The target was a DUF11 domain-containing protein from the DPANN group of archaea. Its binding site lay mostly on beta strands, with neighbouring loops and a little helix, and mixed hydrophobic and aromatic side chains with charged ones.

Target sequence: MVSFLRWLLMKKKMAFFAAFIVMSFFFGSSFDSFFGKIRGDETVKAGETLQYHVNVVNHAEEEIEDVNVKIFIYDLDEMIVTSTFDVENKDNSARSLLWDTSDVEPGEYLARITLSNDEFREVKHRYITII

Starting nanobody (VHH): QVQLQESGGGLVQAGGSLRLSCAASGNIDIDDNMGWYRQAPGKEREFVAGIFSDGFPLYADSVKGRFTISRDNAKNTVYLQMNSLKPEDTAVYYCAVGRFSRNGGGEGVYYWGQGTQVTVSS

Here is the predicted structure of the unmutated complex.
Amino acid sequence: MVSFLRWLLMKKKMAFFAAFIVMSFFFGSSFDSFFGKIRGDETVKAGETLQYHVNVVNHAEEEIEDVNVKIFIYDLDEMIVTSTFDVENKDNSARSLLWDTSDVEPGEYLARITLSNDEFREVKHRYITII
Amino acid sequence: QVQLQESGGGLVQAGGSLRLSCAASGNIDIDDNMGWYRQAPGKEREFVAGIFSDGFPLYADSVKGRFTISRDNAKNTVYLQMNSLKPEDTAVYYCAVGRFSRNGGGEGVYYWGQGTQVTVSS
């Protein structure tokens, strides 16, 4: 038996998604982005730990569940991932990501910061310089 | 499958400007970048500029400050504004989609356009 609760949650999610699409269409806005402020070092000495703080902002009326944040370093195929977390409606949550730069050669590296769960995925790119 | 349609190439005098456009049909993965490579006669294909879905641009050193890449995600279209053109910019310019960096000949490109000729006369 597919529970009535599961069916009701699907309808709420579909209604929210439809409202989001209509809003974006008429206003041409990415108003519903879940990325908040990203803070962190852009330059780090080799061997030191780089720290990024990623704020996740839920502007919606519904909780977002099982979100994580990832940092991928393209040329090194290195990835740092948070555990999953929830963000209550109209609330925010910040996560810290740490990258150990031991054995990383000095240079400029491209990083991809990904915020995602099973319903959405958003990315932002940054340069990181290792001295 | 993605198909790429370039436009905007042509003949221009040194110091002039051109704007290239590339429209993509189909869905572009959010992790892929769109951009431009070029190939002059007798030379290897080289990276020019790229842009990710979040608007983060990449430029080859030879074009920084002269070229500007931009992207309209709603139209799946990338633009290359080329200013202060030099004869050395003469090449066939190829639209590209993939996961590529500014250091390479296109190893991470998944889709290529047919190319558009840019000729800069002295």

Residues are numbered sequentially along each chain, not by an antibody scheme. All structures and outcomes here were computed, so each verdict reflects a predicted interface and not an experiment.

In the starting design, which served as the first lead, the binder's CDR2 lay across target Leu110 and the strand from Lys124 to Tyr127. CDR1 met target Arg112, Arg121 and Val123, while CDR3 reached target Glu108 and Tyr127.

## Mutant 1

F52L+R102K was predicted to bind far more weakly than the starting design. In the binder, Phe52 of CDR2 had rested against target Leu110 and His125, while Arg102 of CDR3 had formed a salt bridge to target Glu108 and both packed against and hydrogen bonded to Tyr127. Leucine kept the hydrophobicity and lysine the charge, but each replaced a flat group suited to lying against a ring. The mutant could not be placed reliably, and the cost could not be assigned to either change.

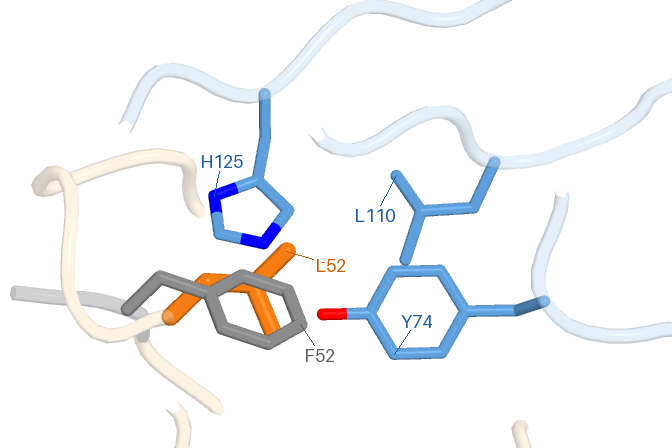
F52L overlaid on the lead's pose, with the old side chain in gray, the new one in orange, and target Tyr74, Leu110 and His125 in blue. In every panel, a dashed line is a polar contact in that particular model; some don't hold up in repeat predictions, and the text doesn't count them.

## Mutant 2

Predicted affinity decreased with D29Y+F56V+R102Y. Binder Asp29 in CDR1 had no stable partner, but Phe56 in CDR2 had spanned target Leu110, His125, Arg126 and Tyr127. Valine may have been too short for that surface, and tyrosine at 102 could not keep the salt bridge to target Glu108. No trustworthy pose emerged to test either idea.

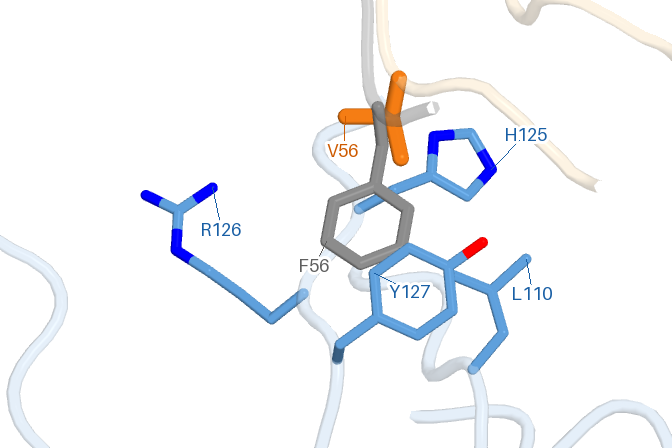
F56V beside target Leu110, His125, Arg126 and Tyr127.

## Mutant 3

S53E+D54W+F56L, all in CDR2, came out far behind in the prediction. Binder Ser53 had only grazed target Val123, whereas Asp54 had sat against target Lys124 and His125, hydrogen bonding to the histidine's backbone and side chain. Tryptophan is much larger and cannot accept such bonds. That was a plausible cause, although the ring of Phe56 went too and the new binding mode was uncertain.

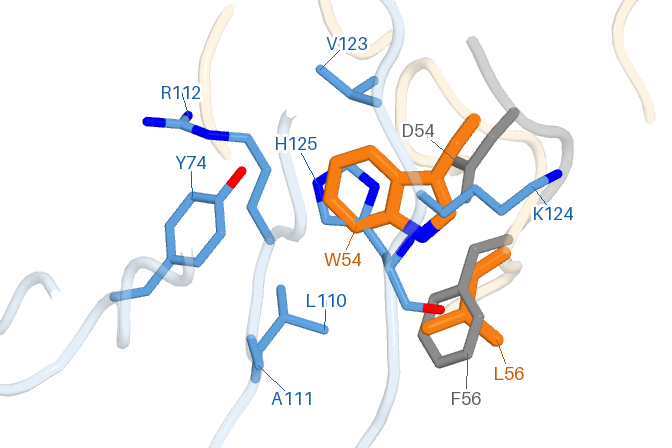
D54W and F56L superposed on the lead's pose, near target Leu110, Val123, Lys124 and His125.

## Mutant 4

I30D+D31N+F52W was computed to be strongly unfavorable. In CDR1, Ile30 had leaned on target Arg121 and Val123, and Asp31 had paired with target Arg112 and Arg121. The mutations put a charge on a hydrophobic contact, neutralized the arginines' partner and enlarged the ring at 52. Any of these might explain why the complex was no longer well defined.

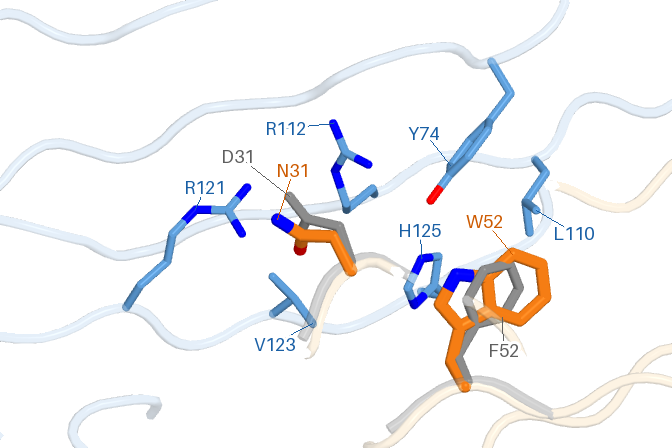
F52W and D31N on the lead's pose, with target Leu110, Arg112, Arg121 and His125.

## Mutant 5

D54N+P57F was expected to be a much weaker binder. Asparagine is nearly the shape of aspartate, but it loses the charge and swaps an acceptor for a donor, which may have upset the hydrogen bonds to target His125. Binder Pro57 had scarcely reached target Tyr127, though its rigid backbone may have shaped CDR2. Without a dependable pose, both explanations stayed open.

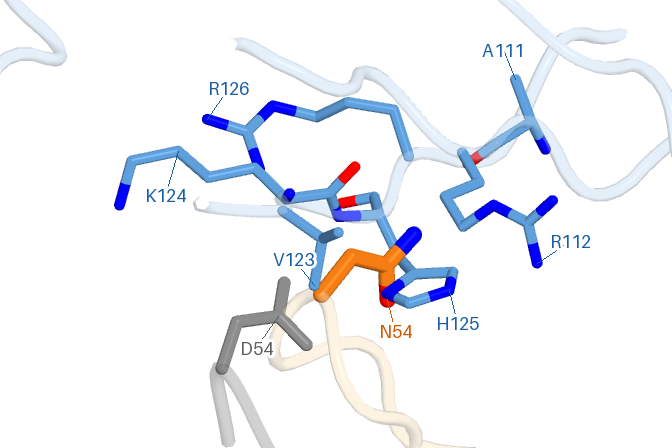
D54N overlaid on the lead's pose beside target Val123, Lys124, His125 and Arg126.

## Mutant 6

With F52S+S53G, predicted affinity fell sharply. A small, polar serine could hardly cover target Leu110 and His125 as binder Phe52 had, and a neighbouring glycine probably loosened CDR2. The nanobody found no settled position on the target.

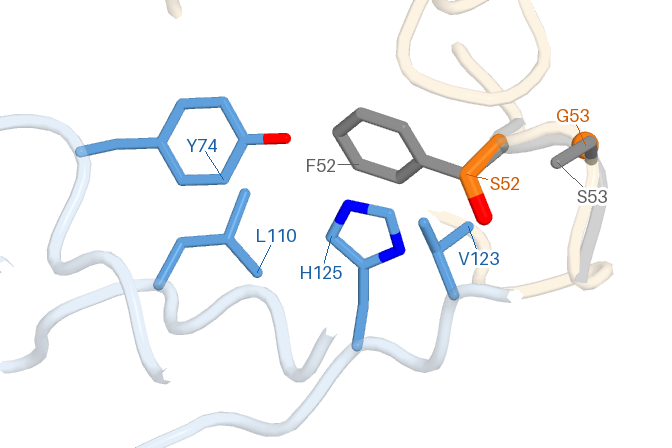
F52S and S53G on the lead's pose, with target Tyr74, Leu110, Val123 and His125.

## Mutant 7

F52V+F56W+R102T finished far behind the current lead in the prediction. Binder Phe52 and Phe56 had shared target Leu110 and His125, and shrinking one while enlarging the other need not preserve that fit. Threonine at 102 also lacked the reach and charge to pair with target Glu108. The modelled complex was too uncertain to show new contacts.

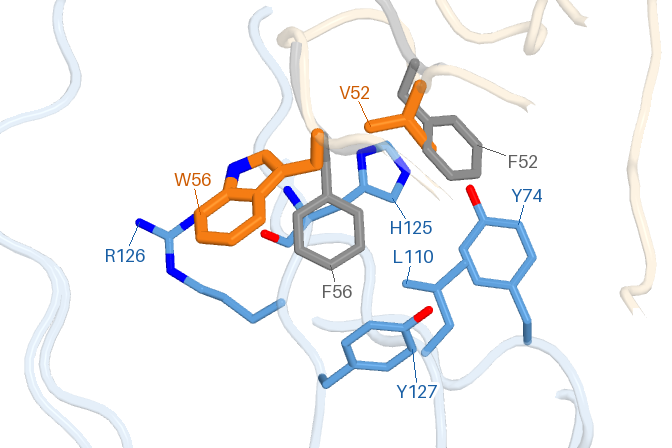
F56W and F52V superposed on the lead's pose, near target Leu110, His125, Arg126 and Tyr127.

## Mutant 8

I30E+R102V was predicted to bind much more weakly. A glutamate near target Arg121 might look attractive, but binder Ile30 had also made a hydrophobic contact with target Val123. Valine at 102 meanwhile could form none of the polar links to target Glu108 and Tyr127. Either loss could have mattered, and no reliable pose resulted.

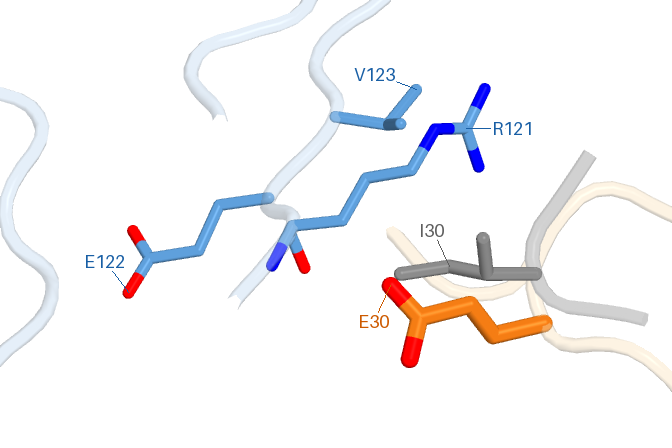
I30E beside target Arg121, Glu122 and Val123.

## Mutant 9

D29F+D54W brought a large decrease in predicted affinity. As in mutant 3, tryptophan replaced the small binder residue that hydrogen bonded to target His125, and the placement became doubtful. Since binder Asp29 had made no lasting contact, D54W was the likelier cause, though it was not tested alone.

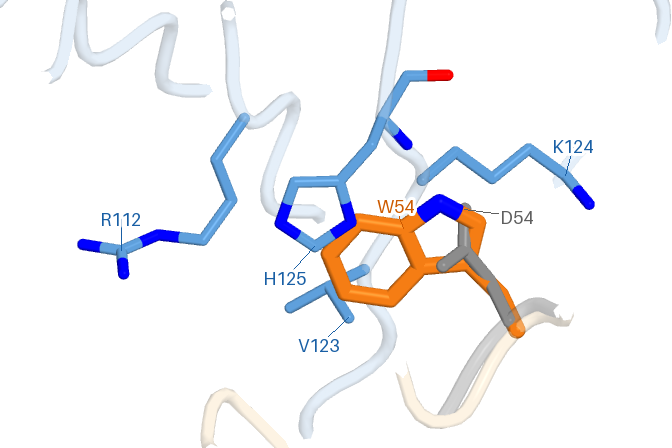
D54W overlaid on the lead's pose, with target Arg112, Val123, Lys124 and His125.

## Mutant 10

F52W+P57D+R102Y was computed to be highly unfavorable. Tryptophan may have crowded target Leu110 and His125, aspartate removed the proline's restraint on CDR2, and tyrosine gave up the charge facing target Glu108. These were inferences from the lead's contacts, because the mutant had no clear binding mode.

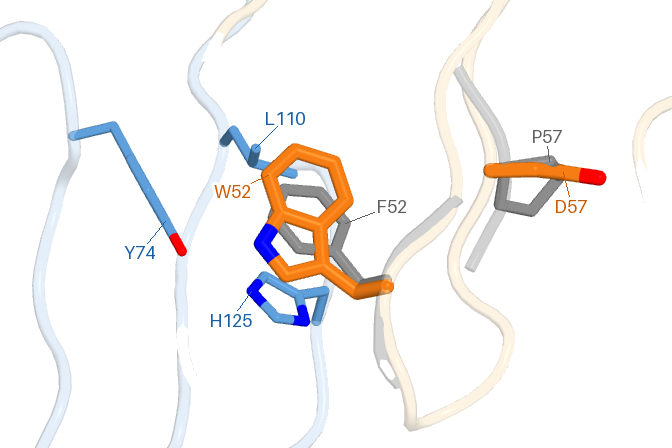
F52W and P57D on the lead's pose, with target Tyr74, Leu110 and His125.

## Mutant 11

D31F+S53W left predicted affinity about unchanged. Binder Phe31 gave up the aspartate's salt bridges and instead lay against target Arg112, Thr114, Arg121 and Val123, while Trp53 made no persistent contact. Binder Asp29 took over the salt bridge to target Arg121. Aromatic rings pack well against arginine, so the new packing and the substitute charge pair may together have offset the loss. The mutations were not kept, and the starting design remained the current lead.

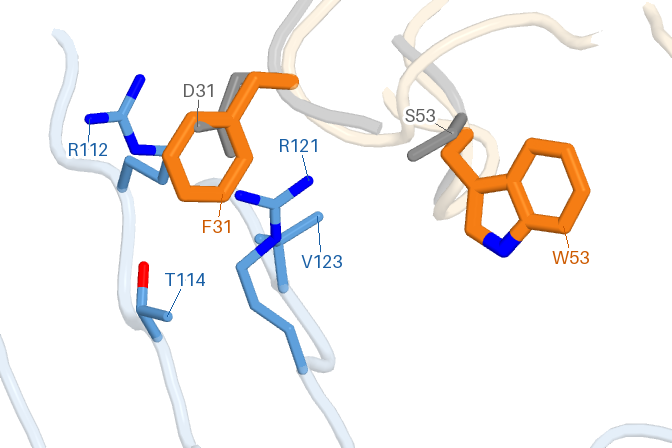
D31F and S53W with target Arg112, Thr114, Arg121 and Val123.

## Mutant 12

D29Y+F52Y+R102L was expected to be a far weaker binder. Tyrosine added only a hydroxyl at 52, but a polar group could be costly against target Leu110, and leucine at 102 could neither pair with target Glu108 nor hydrogen bond to Tyr127. The pose was unresolved, as was each mutation's share of the loss.

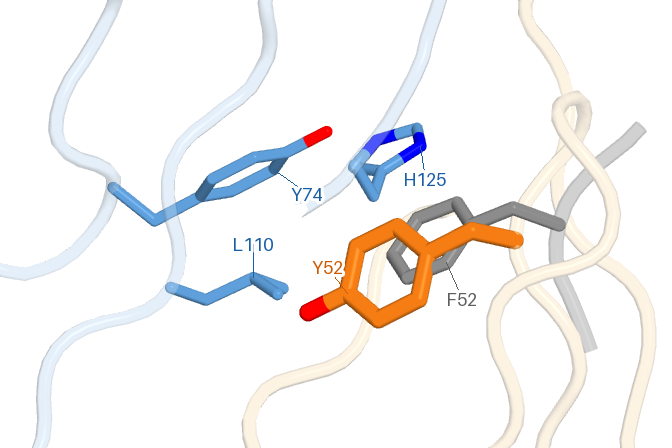
F52Y superposed on the lead's pose beside target Tyr74, Leu110 and His125.

## Mutant 13

Predicted affinity dropped steeply for F52W+R102L. Like the other mutants carrying Trp52, it had no convincing placement, consistent with limited room beside target Leu110 and His125. Each of them had also lost a salt-bridging binder residue, here Arg102, so the case against tryptophan was circumstantial.

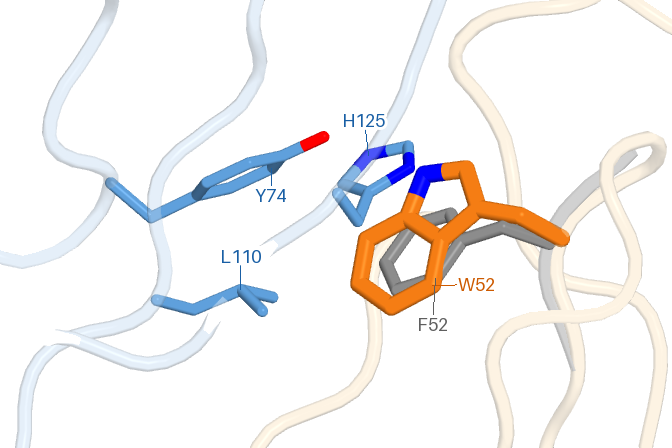
F52W on the lead's pose, next to target Tyr74, Leu110 and His125.

## Mutant 14

The prediction put D31Y+D54N+R102H far behind the current lead. The binder lost the charges facing target Arg112 and Arg121, His125, and Glu108, and could not be positioned with confidence. An aromatic residue at 31 had been tolerated in mutant 11, so suspicion fell more on D54N and R102H.

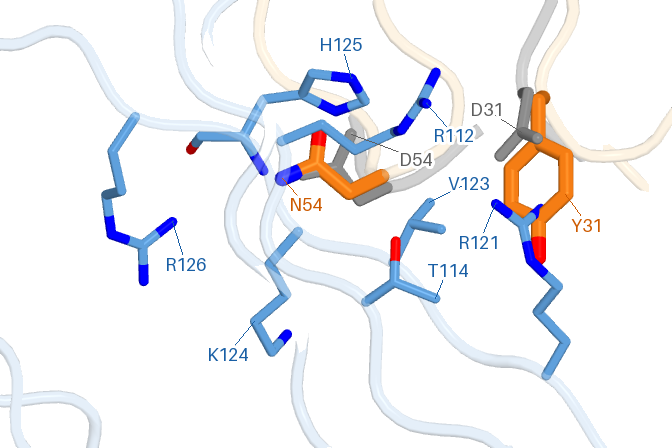
D54N and D31Y overlaid on the lead's pose, with target Arg112, Arg121, Lys124 and His125.

## Mutant 15

N33V+F52L+F100Y was predicted to bind far more tightly, and it became the current lead with all three mutations. In CDR3, Phe100 had made no stable contact, whereas Tyr100 settled against target Tyr74 and Leu110. Binder Leu52 kept target His125 but let go of Leu110, and position 33 in CDR1 had no steady partner before or after. Binder Arg102 lost its salt bridge to target Glu108 and its hold on Tyr127.

F52L had also been part of mutant 1, so its effect probably depended on its companions. The smaller leucine may have left room for Tyr100 at target Leu110, and Val33 may have influenced loop shape, but none of the three was isolated.

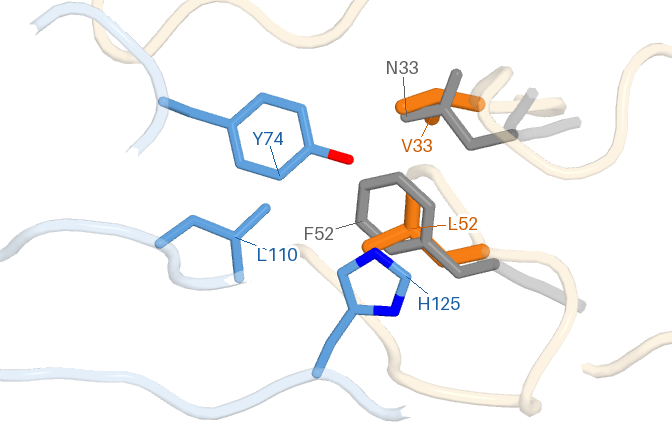
F52L and N33V with target Tyr74, Leu110 and His125.

## Mutant 16

Against the new lead, D31Q+L58K was computed to be very unfavorable. Binder Gln31 still packed against target Arg112 and hydrogen bonded to it, but the salt bridges to Arg112 and Arg121 were gone. Unlike Phe31 earlier, it brought neither broader packing nor a replacement charge pair, which may explain the difference. In CDR2, Leu58 had brushed target Leu110 and Tyr127, and Lys58 brushed only Tyr127; its added charge could also have contributed.

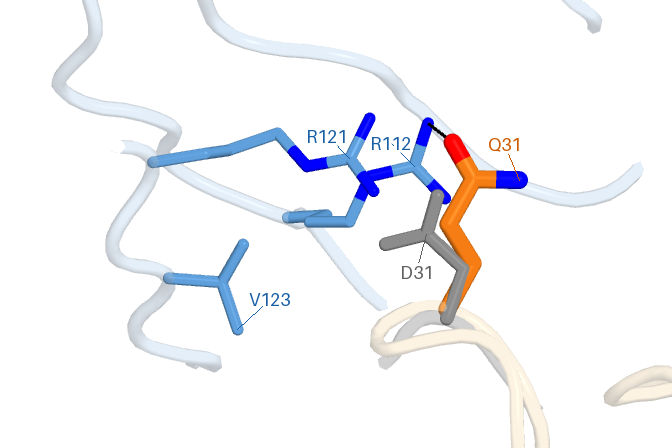
D31Q beside target Arg112, Arg121 and Val123.

## Mutant 17

D31R+Y100R+R102K greatly decreased predicted affinity. Arginine at 31 would face target Arg112 and Arg121 with a like charge, and arginine at 100 removed the ring that had lain on target Tyr74 and Leu110. Binder Arg102 made only glancing contacts in this lead, so the other mutations seemed likelier causes, although no credible pose was available to check.

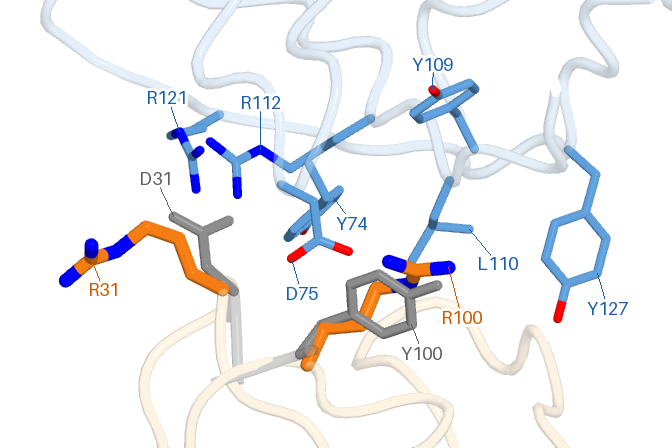
Y100R and D31R superposed on the lead's pose, with target Tyr74, Leu110, Arg112 and Arg121.

## Mutant 18

F56I+S101P came out ahead in the prediction and became the current lead. Binder Ile56 retained target His125 and Tyr127 but gave up Leu110 and Arg126, and the pose shifted. Binder Leu52 now reached target Leu110, the backbone of binder Pro57 hydrogen bonded to target Tyr127, and framework Lys64 formed a salt bridge with target Glu108. Binder Asp31 stopped packing against target Arg112 but kept its salt bridges.

Neither serine nor proline at 101 held a steady target contact. Proline may have stiffened CDR3 while the smaller isoleucine let CDR2 reseat, but their contributions could not be separated.

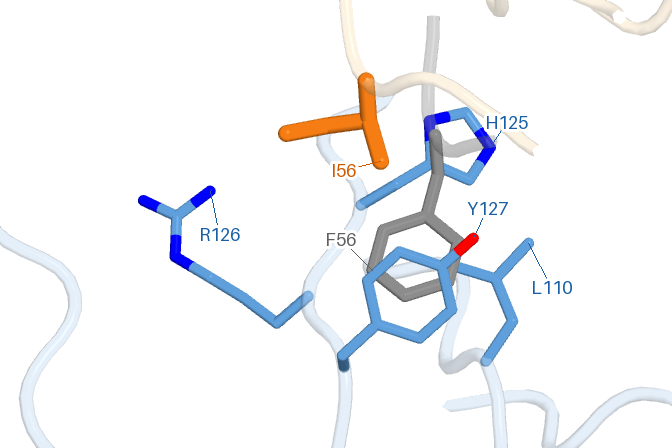
F56I beside target Leu110, His125, Arg126 and Tyr127.

## The final design and what the predictions favored

The best design overall was mutant 18, carrying N33V+F52L+F56I+F100Y+S101P. It was predicted to bind far more tightly than the start, with a confidently modelled interface.

Final sequence: QVQLQESGGGLVQAGGSLRLSCAASGNIDIDDVMGWYRQAPGKEREFVAGILSDGIPLYADSVKGRFTISRDNAKNTVYLQMNSLKPEDTAVYYCAVGRYPRNGGGEGVYYWGQGTQVTVSS

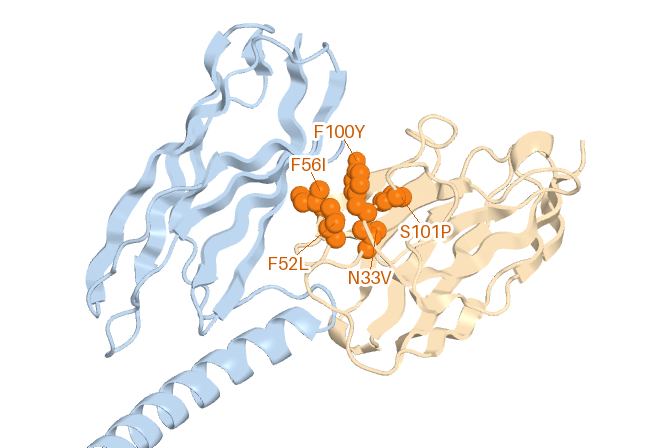
The whole final complex, with the target in pale blue, the binder in pale orange and the side chains that differ from the start as orange spheres.

The predictions favored a hydrophobic centre over target Tyr74, Leu110, His125 and Tyr127. The best combination was medium-sized aliphatic side chains at binder 52 and 56 with tyrosine at 100, which both packed there and hydrogen bonded to target Asp75. Binder Ile30 added a hydrophobic contact with target Val123, and framework Asn73 and Asn76 rested against target Phe26.

Around that centre, they favored matched polar groups: a small acceptor, binder Asp54, at target His125, and an acid, binder Asp31, at target Arg112 and Arg121, although phenylalanine at 31 was tolerated in one setting. Basic binder residues met the target's acids, Lys64 with Glu108 and Arg102 finally with Asp77, though the partner of Arg102 varied between leads.

The changes to avoid, each seen only alongside other mutations, were tryptophan or asparagine at 54, an amide or a positive charge at 31, an acid at 30, larger rings or very small side chains at 52, arginine at 100, and replacement of Pro57 or Arg102. The predicted gains came from modestly reshaping the hydrophobic centre while Asp31 and Asp54 stayed in place.